Target, a Streptomyces thioredoxin (possibly a single domain of it): MVEFTADWCPPCRQMGPVLSALAAEEGERLKVVQLNVDDNPLTTNAYKVLSMPTFMVFRDGEPVRSMVGARPKRRLLAELSEVL

Starting nanobody, numbered sequentially rather than by an antibody scheme: QVQLVESGGGSVQAGGSLRLSCAASGYTYSIVRVAWFRQAPGKGDERVAVIDIGDGSTNYADSVKGRFTISQDNAKNTVYLQMNSLKPEDTALYYCASYDEESPDRYRRNWGQGTQVTVSS

The two are predicted to dock like this:
């Protein structure tokens, strides 16, 4: 899963502890990576990401799920379980 | 949507000054932050200045500190970049980005088309 994020983005900062917990708990089934949209404009544009935070789940290099906006850990886990 | 149009670019001698404008239109009431970026040949994008629309706080890249000033005129929905003591290294395509609060849980970024700045030695 890739989080498209920005440093100044308050809801993105709120997701920091959530993503750290997911990486620790689900690290064998899910790789969590953050991508700063200000440092990676070409990649952000290629996936047509307009809003932050955006969570994009990849399987075999292809996007299989996209979720927009900060959310509680329980909600994010429930949504991820649908594709894991 | 927010639309951004840059203006004020051009050619200037080293040591000169230019003022860039970033005019916003559309749903401008949701804009919370504006940044100026530049793209020079052989370099990646650099964020040169940022302004928070709410409290007016600013931040600058070290490469432009003391020479560039970002400011706002909310009555005109316009953000300015005053560039003083220009150097040939400041030659780049300058463009602005707005950061809009769509909701408390997500923010949107919009880009302008850019304006060219060329500084001759």
């Amino acid at each position: 899963m890739v989080e498209f994020t920005a440093d100044w983005c308050p809801p993105c900062r709120q997701m920091g502890p959530v993503l750290s917990a997911l990486a620790a708990e689900e690290g064998e089934r899910l790789k969590v990576v953050q991508l700063n949209v200000d440092d990676n404009p070409l990649t952000t544009n290629a996936y047509k990401v307009l809003s932050m935070p955006t969570f994009m789940v990849f399987r075999d290099g292809e996007p299989v799920r996209s979720m927009v906006g900060a959310r509680p850990k329980r909600r994010l886990l429930a949504e991820l379980s649908e594709v894991l | 949507q927010v639309q951004l149009v840059e203006s004020g670019g051009g050619s200037v001698q080293a040591g000169g000054s230019l003022r860039l404008s970033c005019a916003a239109s559309g749903y401008t009431y949701s804009i919370v932050r504006v940044a100026w970026f530049r793209q020079a040949p052989g370099k990646g994008d650099e964020r040169v200045a940022v302004i928070d629309i709410g409290d007016g706080s600013t931040n600058y890249a070290d490469s432009v500190k003391g020479r560039f000033t970002i400011s706002q005129d909310n009555a005109k929905n316009t953000v300015y970049l005053q560039m003083n003591s220009l150097k040939p290294e400041d030659t780049a395509l300058y463009y602005c980005a707005s950061y809009d609060e769509e909701s408390p849980d997500r923010y949107r970024r919009n880009w302008g088309q850019g304006t060219q700045v060329t500084v001759s030695s």

The site took in the target's W8, P10 and P11, the stretch from V37 into the following helix, the L50 to P53 loop, and V68 to A70. The nanobody's CDR3 made most of the contacts, joined by R33 from CDR1. From its framework, F37 touched target D38, R47 formed a salt bridge with that aspartate, and D45 lay against target P41. All structures and outcomes here were computed, with no measured affinities behind them. Every replacement was made in the nanobody, on the best design so far, called the incumbent.

The first design changed Y to G at position 99 and D to E at position 105, both in CDR3. Y99 had packed on target W8 and hydrogen-bonded to D38, while D105 had rested on target A70, their backbones hydrogen-bonded. Predicted affinity fell, and no reliable pose emerged. Glycine offers neither ring nor hydroxyl, a plausible cause, although the replacements were not separated.

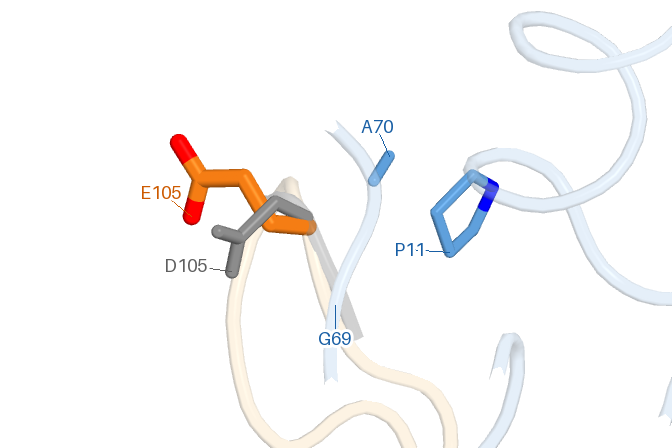
D to E at position 105 near target P11, G69 and A70, with the old side chain gray, the new one orange and target residues blue. Here and below, any dashes link polar atoms that lie close in one sampled model; some don't hold up in repeat predictions, and the text doesn't count them.

Next came Y to D at position 107 and R to I at position 109, also in CDR3. Y107 had covered target W8, P10 and P11. R109 had packed on target V37, hydrogen-bonded to its backbone and formed a salt bridge with D38. The design was predicted to bind worse. Their backbone bonds to target M52 and L50 survived, but D107 touched C9 and P11, and I109 lay on L50 and M52. Losing either the ring or the salt bridge could have been responsible.

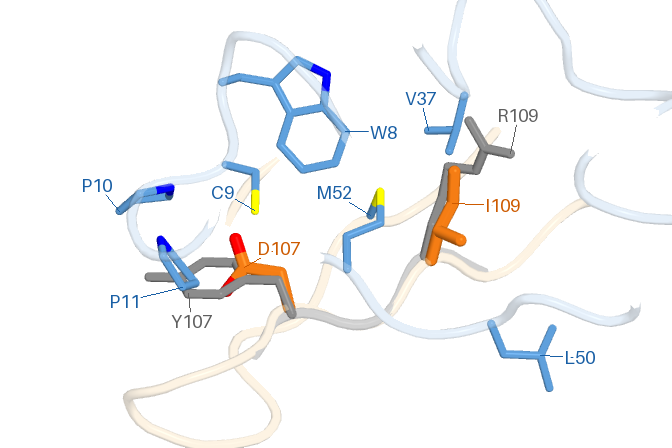
Y to D at position 107 and R to I at position 109, with target W8, P11, V37 and M52.

Y to N at position 99 was paired with R to K at position 109, altering residues that both bonded to target D38. The pair underperformed badly in silico and could not be placed reliably. Lysine keeps the charge but lacks arginine's spread of hydrogen-bond donors, and asparagine is much shorter than tyrosine, so either may have failed to engage D38.

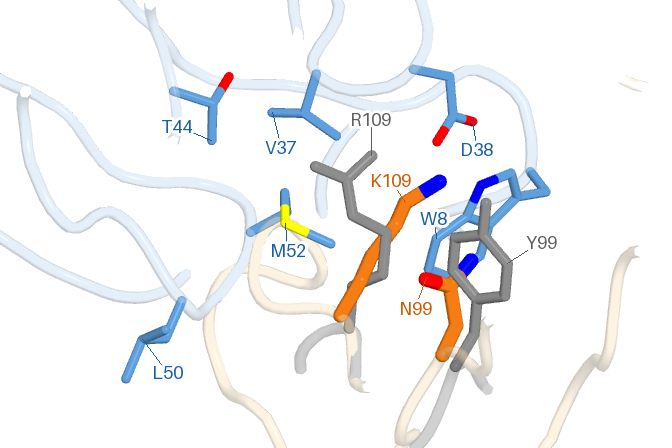
R to K at position 109 and Y to N at position 99, laid onto the incumbent's pose near target W8, V37 and D38.

Another design took P to F at position 104, where proline grazed target P11, and Y to I at position 107, the residue covering target W8, P10 and P11. Predicted affinity held about level, and the incumbent stayed. F104 remained peripheral, while I107 traded W8 for C9. Nanobody R47 gained a salt bridge to target D7, and D105 reached target G69, perhaps offsetting the lost ring.

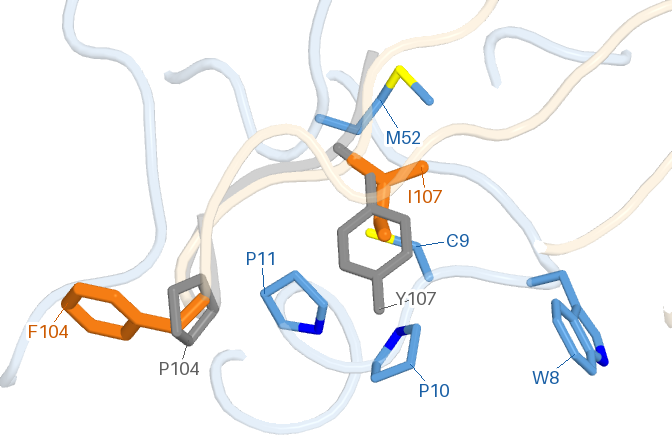
Y to I at position 107 and P to F at position 104, with target W8, C9, P10 and P11.

R to F at position 33 and R to F at position 109 removed arginines that had touched target W8 and target V37 and D38, respectively. Predicted affinity fell steeply, leaving no trustworthy pose. Phenylalanine cannot pair with a carboxylate, which may account for this, though position 33 could also have contributed.

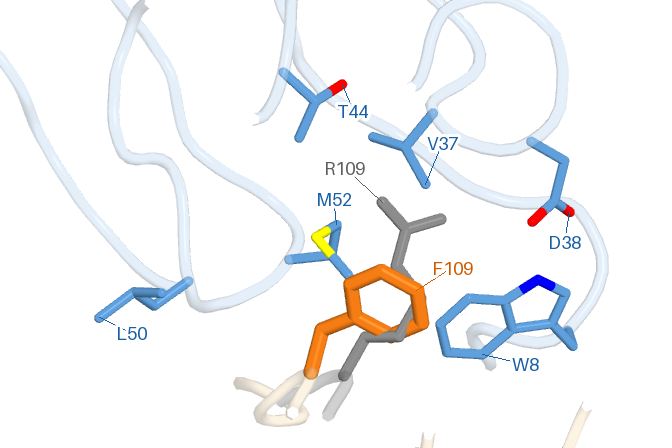
R to F at position 109, with target V37, D38 and L50.

R to Y at position 33 came with Y to N at position 107. Both old residues had leaned on target W8, and Y107 on the nearby prolines too. This design was predicted to bind far worse, and its placement was uncertain. A small polar amide probably suits that nonpolar patch poorly, but its effect was not isolated.

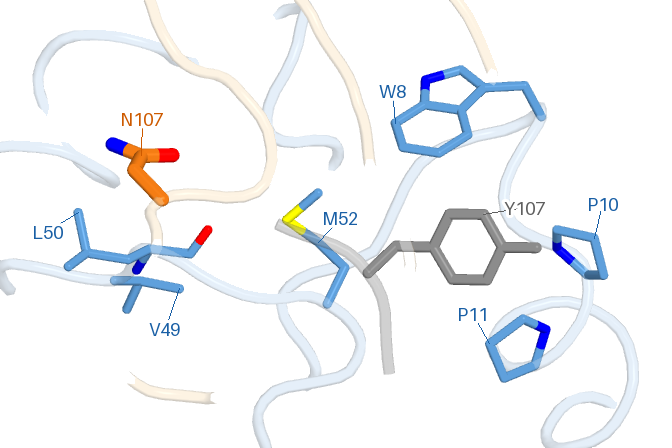
Y to N at position 107, laid onto the incumbent's pose beside target W8, P10 and P11.

Y to W at position 99 was tried alone, exchanging the ring that touched target W8 and hydrogen-bonded to D38. It underperformed in silico. W99 still packed on W8, but the hydrogen bond vanished, as did the contact between nanobody F37 and target D38. The position apparently needed tyrosine's size and hydroxyl as well as an aromatic face.

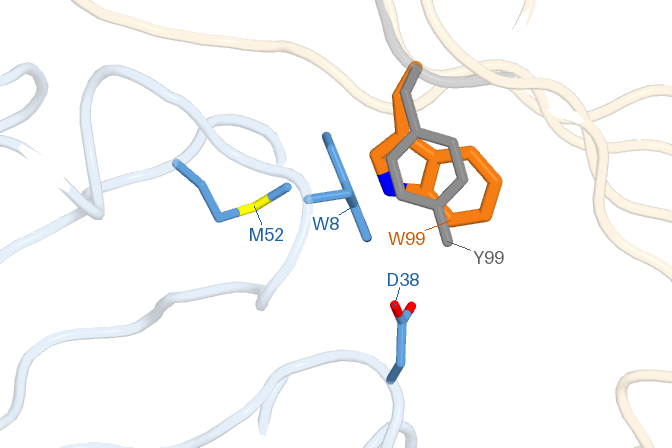
Y to W at position 99, with target W8, D38 and M52.

D to Y at position 105 and R to G at position 106 altered the CDR3 residues lying against target A70 and V68. Predicted affinity rose, making this the incumbent. Y105 kept the backbone bond to A70, while G106 only brushed target P11, M52 and P53. Elsewhere, nanobody F37, D45 and Y99 gained packing on target P41, L42 and M52, respectively. The nanobody may have seated more closely, though neither replacement can be credited alone.

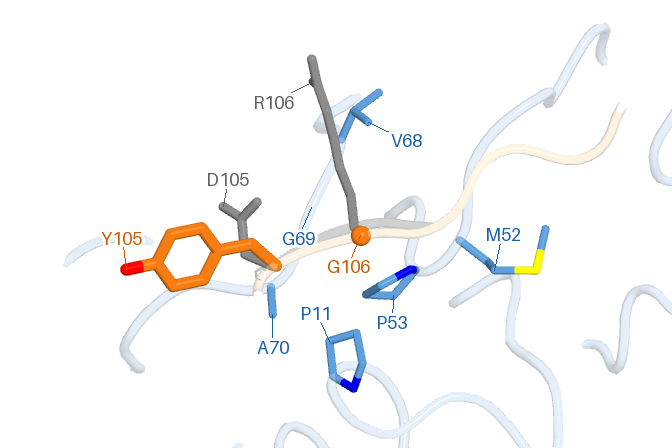
D to Y at position 105 and R to G at position 106, with target P53, V68 and A70.

On that background, Y to N at position 99 joined R to V at position 109. Both old side chains had bonded to target D38, and Y99 had packed on target W8 and M52. The design was predicted to bind much worse and gave no dependable pose. The shorter side chains probably left D38 out of reach.

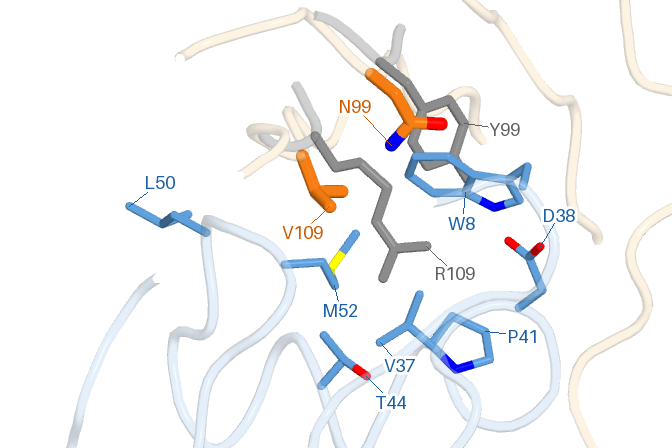
R to V at position 109 and Y to N at position 99, with target W8, D38 and M52.

E to K at position 102, in CDR3, was combined with Y to F at position 105. E102 had hydrogen-bonded to target S51, and Y105 to target A70 through its backbone. Predicted affinity dropped sharply, and the pose was unresolved. The charge reversal looks the more disruptive change, but a role for the lost hydroxyl could not be excluded.

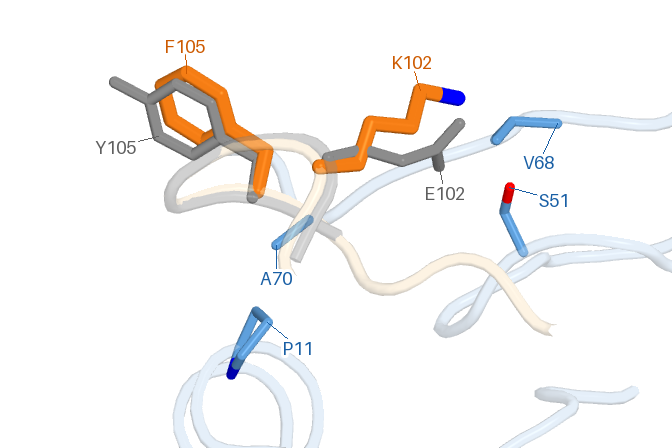
Y to F at position 105 and E to K at position 102, with target S51 and A70.

Y to G at position 29, in CDR1, and D to N at position 100, in CDR3, involved residues with no steady target contact. The design outperformed the incumbent in silico and took its place. Neither new residue made steady contact either, so contacts did not explain the gain; an effect on loop shape is conceivable.

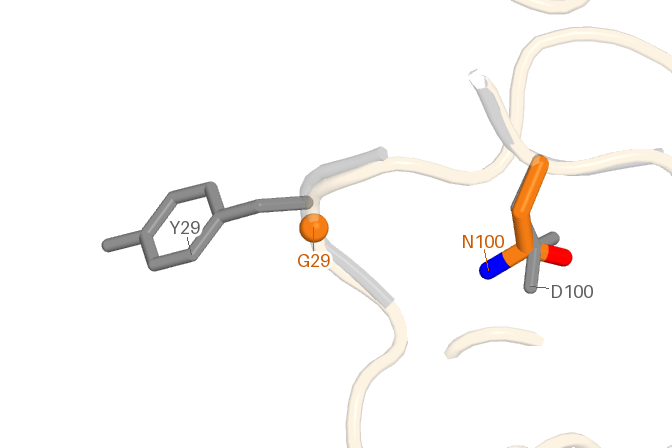
Y to G at position 29 and D to N at position 100, with no target residue close enough to draw.

E to Y at position 102 and R to D at position 108 replaced the CDR3 partners of target S51 and L50. The result was a large fall in predicted affinity, without a credible pose. A short, acidic side chain may cover leucine poorly compared with arginine's long stem, though the new tyrosine could have interfered too.

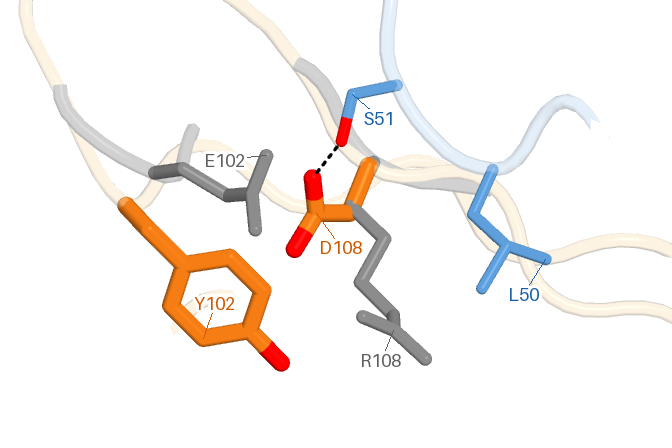
R to D at position 108 and E to Y at position 102, with target L50 and S51.

G to V at position 106 put a side chain where glycine had skimmed target P11, M52 and P53. This design was predicted to bind better and became the incumbent. V106 packed on target V68, although nanobody E102 lost its hydrogen bond to target S51. A compact hydrophobic group likely suited V68, supplying the contact that the original arginine had made without its bulk or charge.

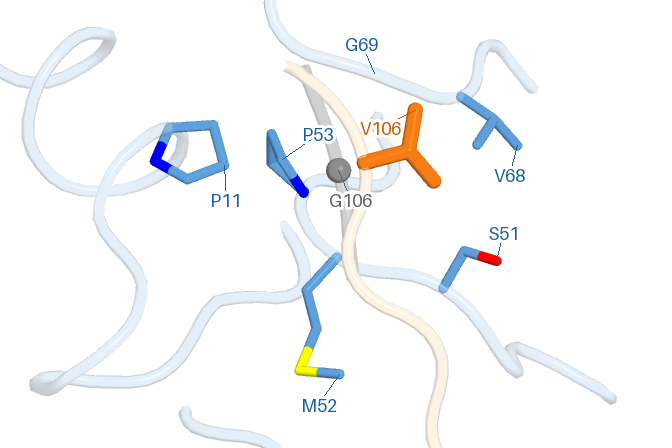
G to V at position 106, with target M52, P53 and V68.

Y to H at position 107 and R to K at position 108 changed the residues on the target's W8 and proline patch and on its L50. Predicted affinity fell a long way. H107 touched C9 in place of W8, and K108 stayed on L50. Nanobody F37, D45 and Y99 lost their packing on target P41, L42 and M52, suggesting that even these conservative replacements together shifted the whole fit.

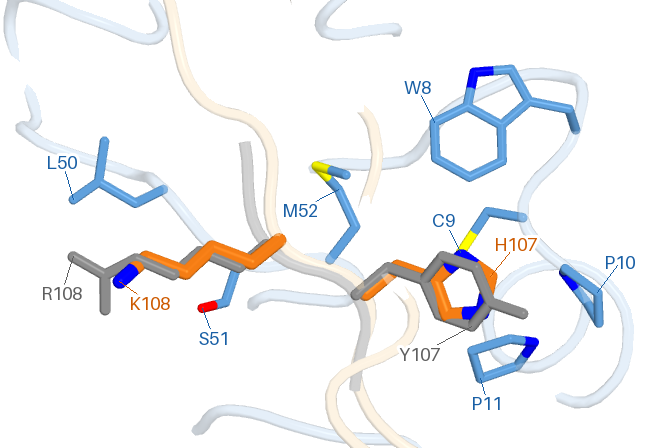
Y to H at position 107 and R to K at position 108, with target W8, P10, P11 and L50.

Y to D at position 105, against target A70, accompanied R to L at position 109, against target V37 and D38. In silico, the design underperformed by a wide margin. D105 kept the A70 contacts, and L109 packed on target V37, L50 and M52 but formed neither the salt bridge nor the bond to V37's backbone. Nonpolar packing seemed a poor substitute, although reverting position 105 may also have cost something.

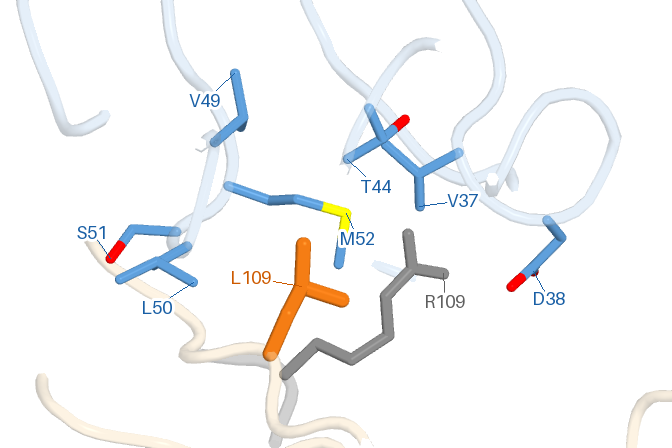
R to L at position 109, with target V37, D38, L50 and M52.

R to I at position 108 was a lone replacement of the residue packed on target L50. It was predicted to bind far worse. I108 scarcely reached L50 or S51, and nanobody framework residues F37, D45 and W111 lost packing on target P41 and L42. Hydrophobicity alone appeared insufficient, perhaps because a short, branched side chain could not lie along L50 as arginine had.

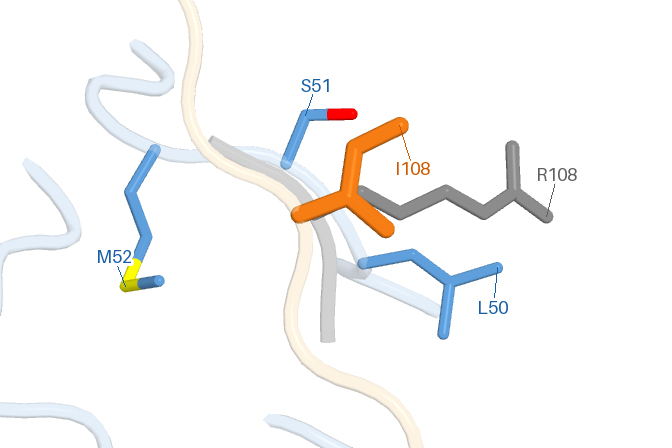
R to I at position 108, with target L50, S51 and M52.

V to I at position 106, on target V68, went with Y to F at position 107, on target W8, P10 and P11. Predicted affinity fell markedly. I106 additionally touched target G69, F107 lost W8, and framework packing on target D38, P41 and L42 diminished. Extra bulk or the missing hydroxyl may have tilted the nanobody; the pair did not distinguish them.

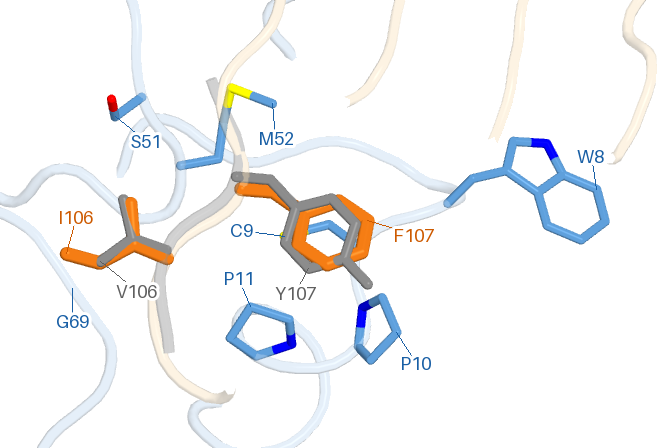
Y to F at position 107 and V to I at position 106, with target W8, P10, P11 and G69.

R to A at position 109 trimmed the side chain that engaged target V37 and D38. The design underperformed severely in silico. A109 retained only the backbone bond to target L50, and nanobody W111 left target P41 and N45 for L50. As a single replacement, this gave the clearest support for arginine as an anchor.

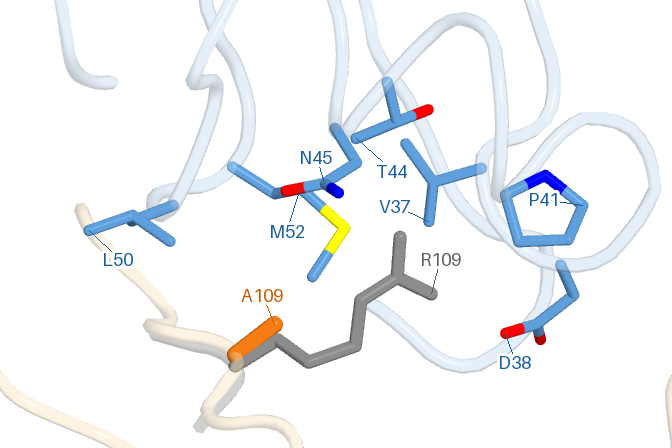
R to A at position 109, with target V37, D38 and L50.

The best design overall carried G29, N100, Y105 and V106, had a confidently modelled interface, and was predicted to bind far better than the start: QVQLVESGGGSVQAGGSLRLSCAASGYTGSIVRVAWFRQAPGKGDERVAVIDIGDGSTNYADSVKGRFTISQDNAKNTVYLQMNSLKPEDTALYYCASYNEESPYVYRRNWGQGTQVTVSS

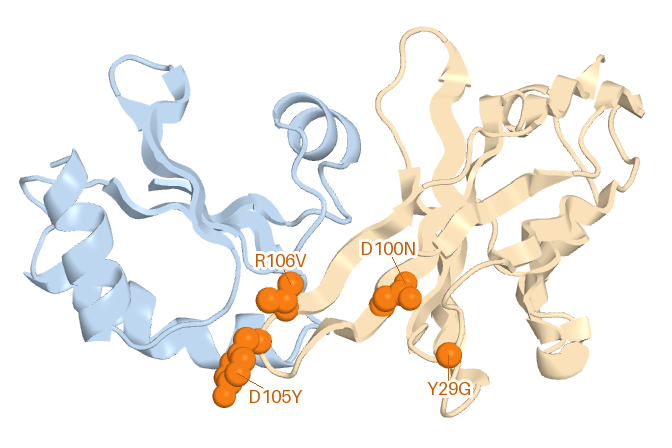
The final complex, with the target pale blue, the nanobody pale orange and side chains differing from the start as orange spheres.

The predictions favored a binder that surrounded target D38 with salt bridges from R109 and R47 and a hydrogen bond from Y99. CDR3 backbone bonds ran from positions 105, 107 and 109 to target A70, M52 and L50. The favored side chains were tyrosine at 105, compact valine at 106 against target V68, tyrosine at 107 across target W8 and the prolines, and long arginine at 108 along target L50. Nanobody R33 and Y99 also covered W8, while framework F37, D45 and W111 met the helix at target P41, L42 and N45.

The clearest changes to avoid, each tested alone, were tryptophan at 99, isoleucine at 108 and alanine at 109. Every design that replaced R33, Y99, E102, R108 or R109 was predicted to bind worse, though most carried a second replacement. At 107, only isoleucine, alongside F104, kept level in silico.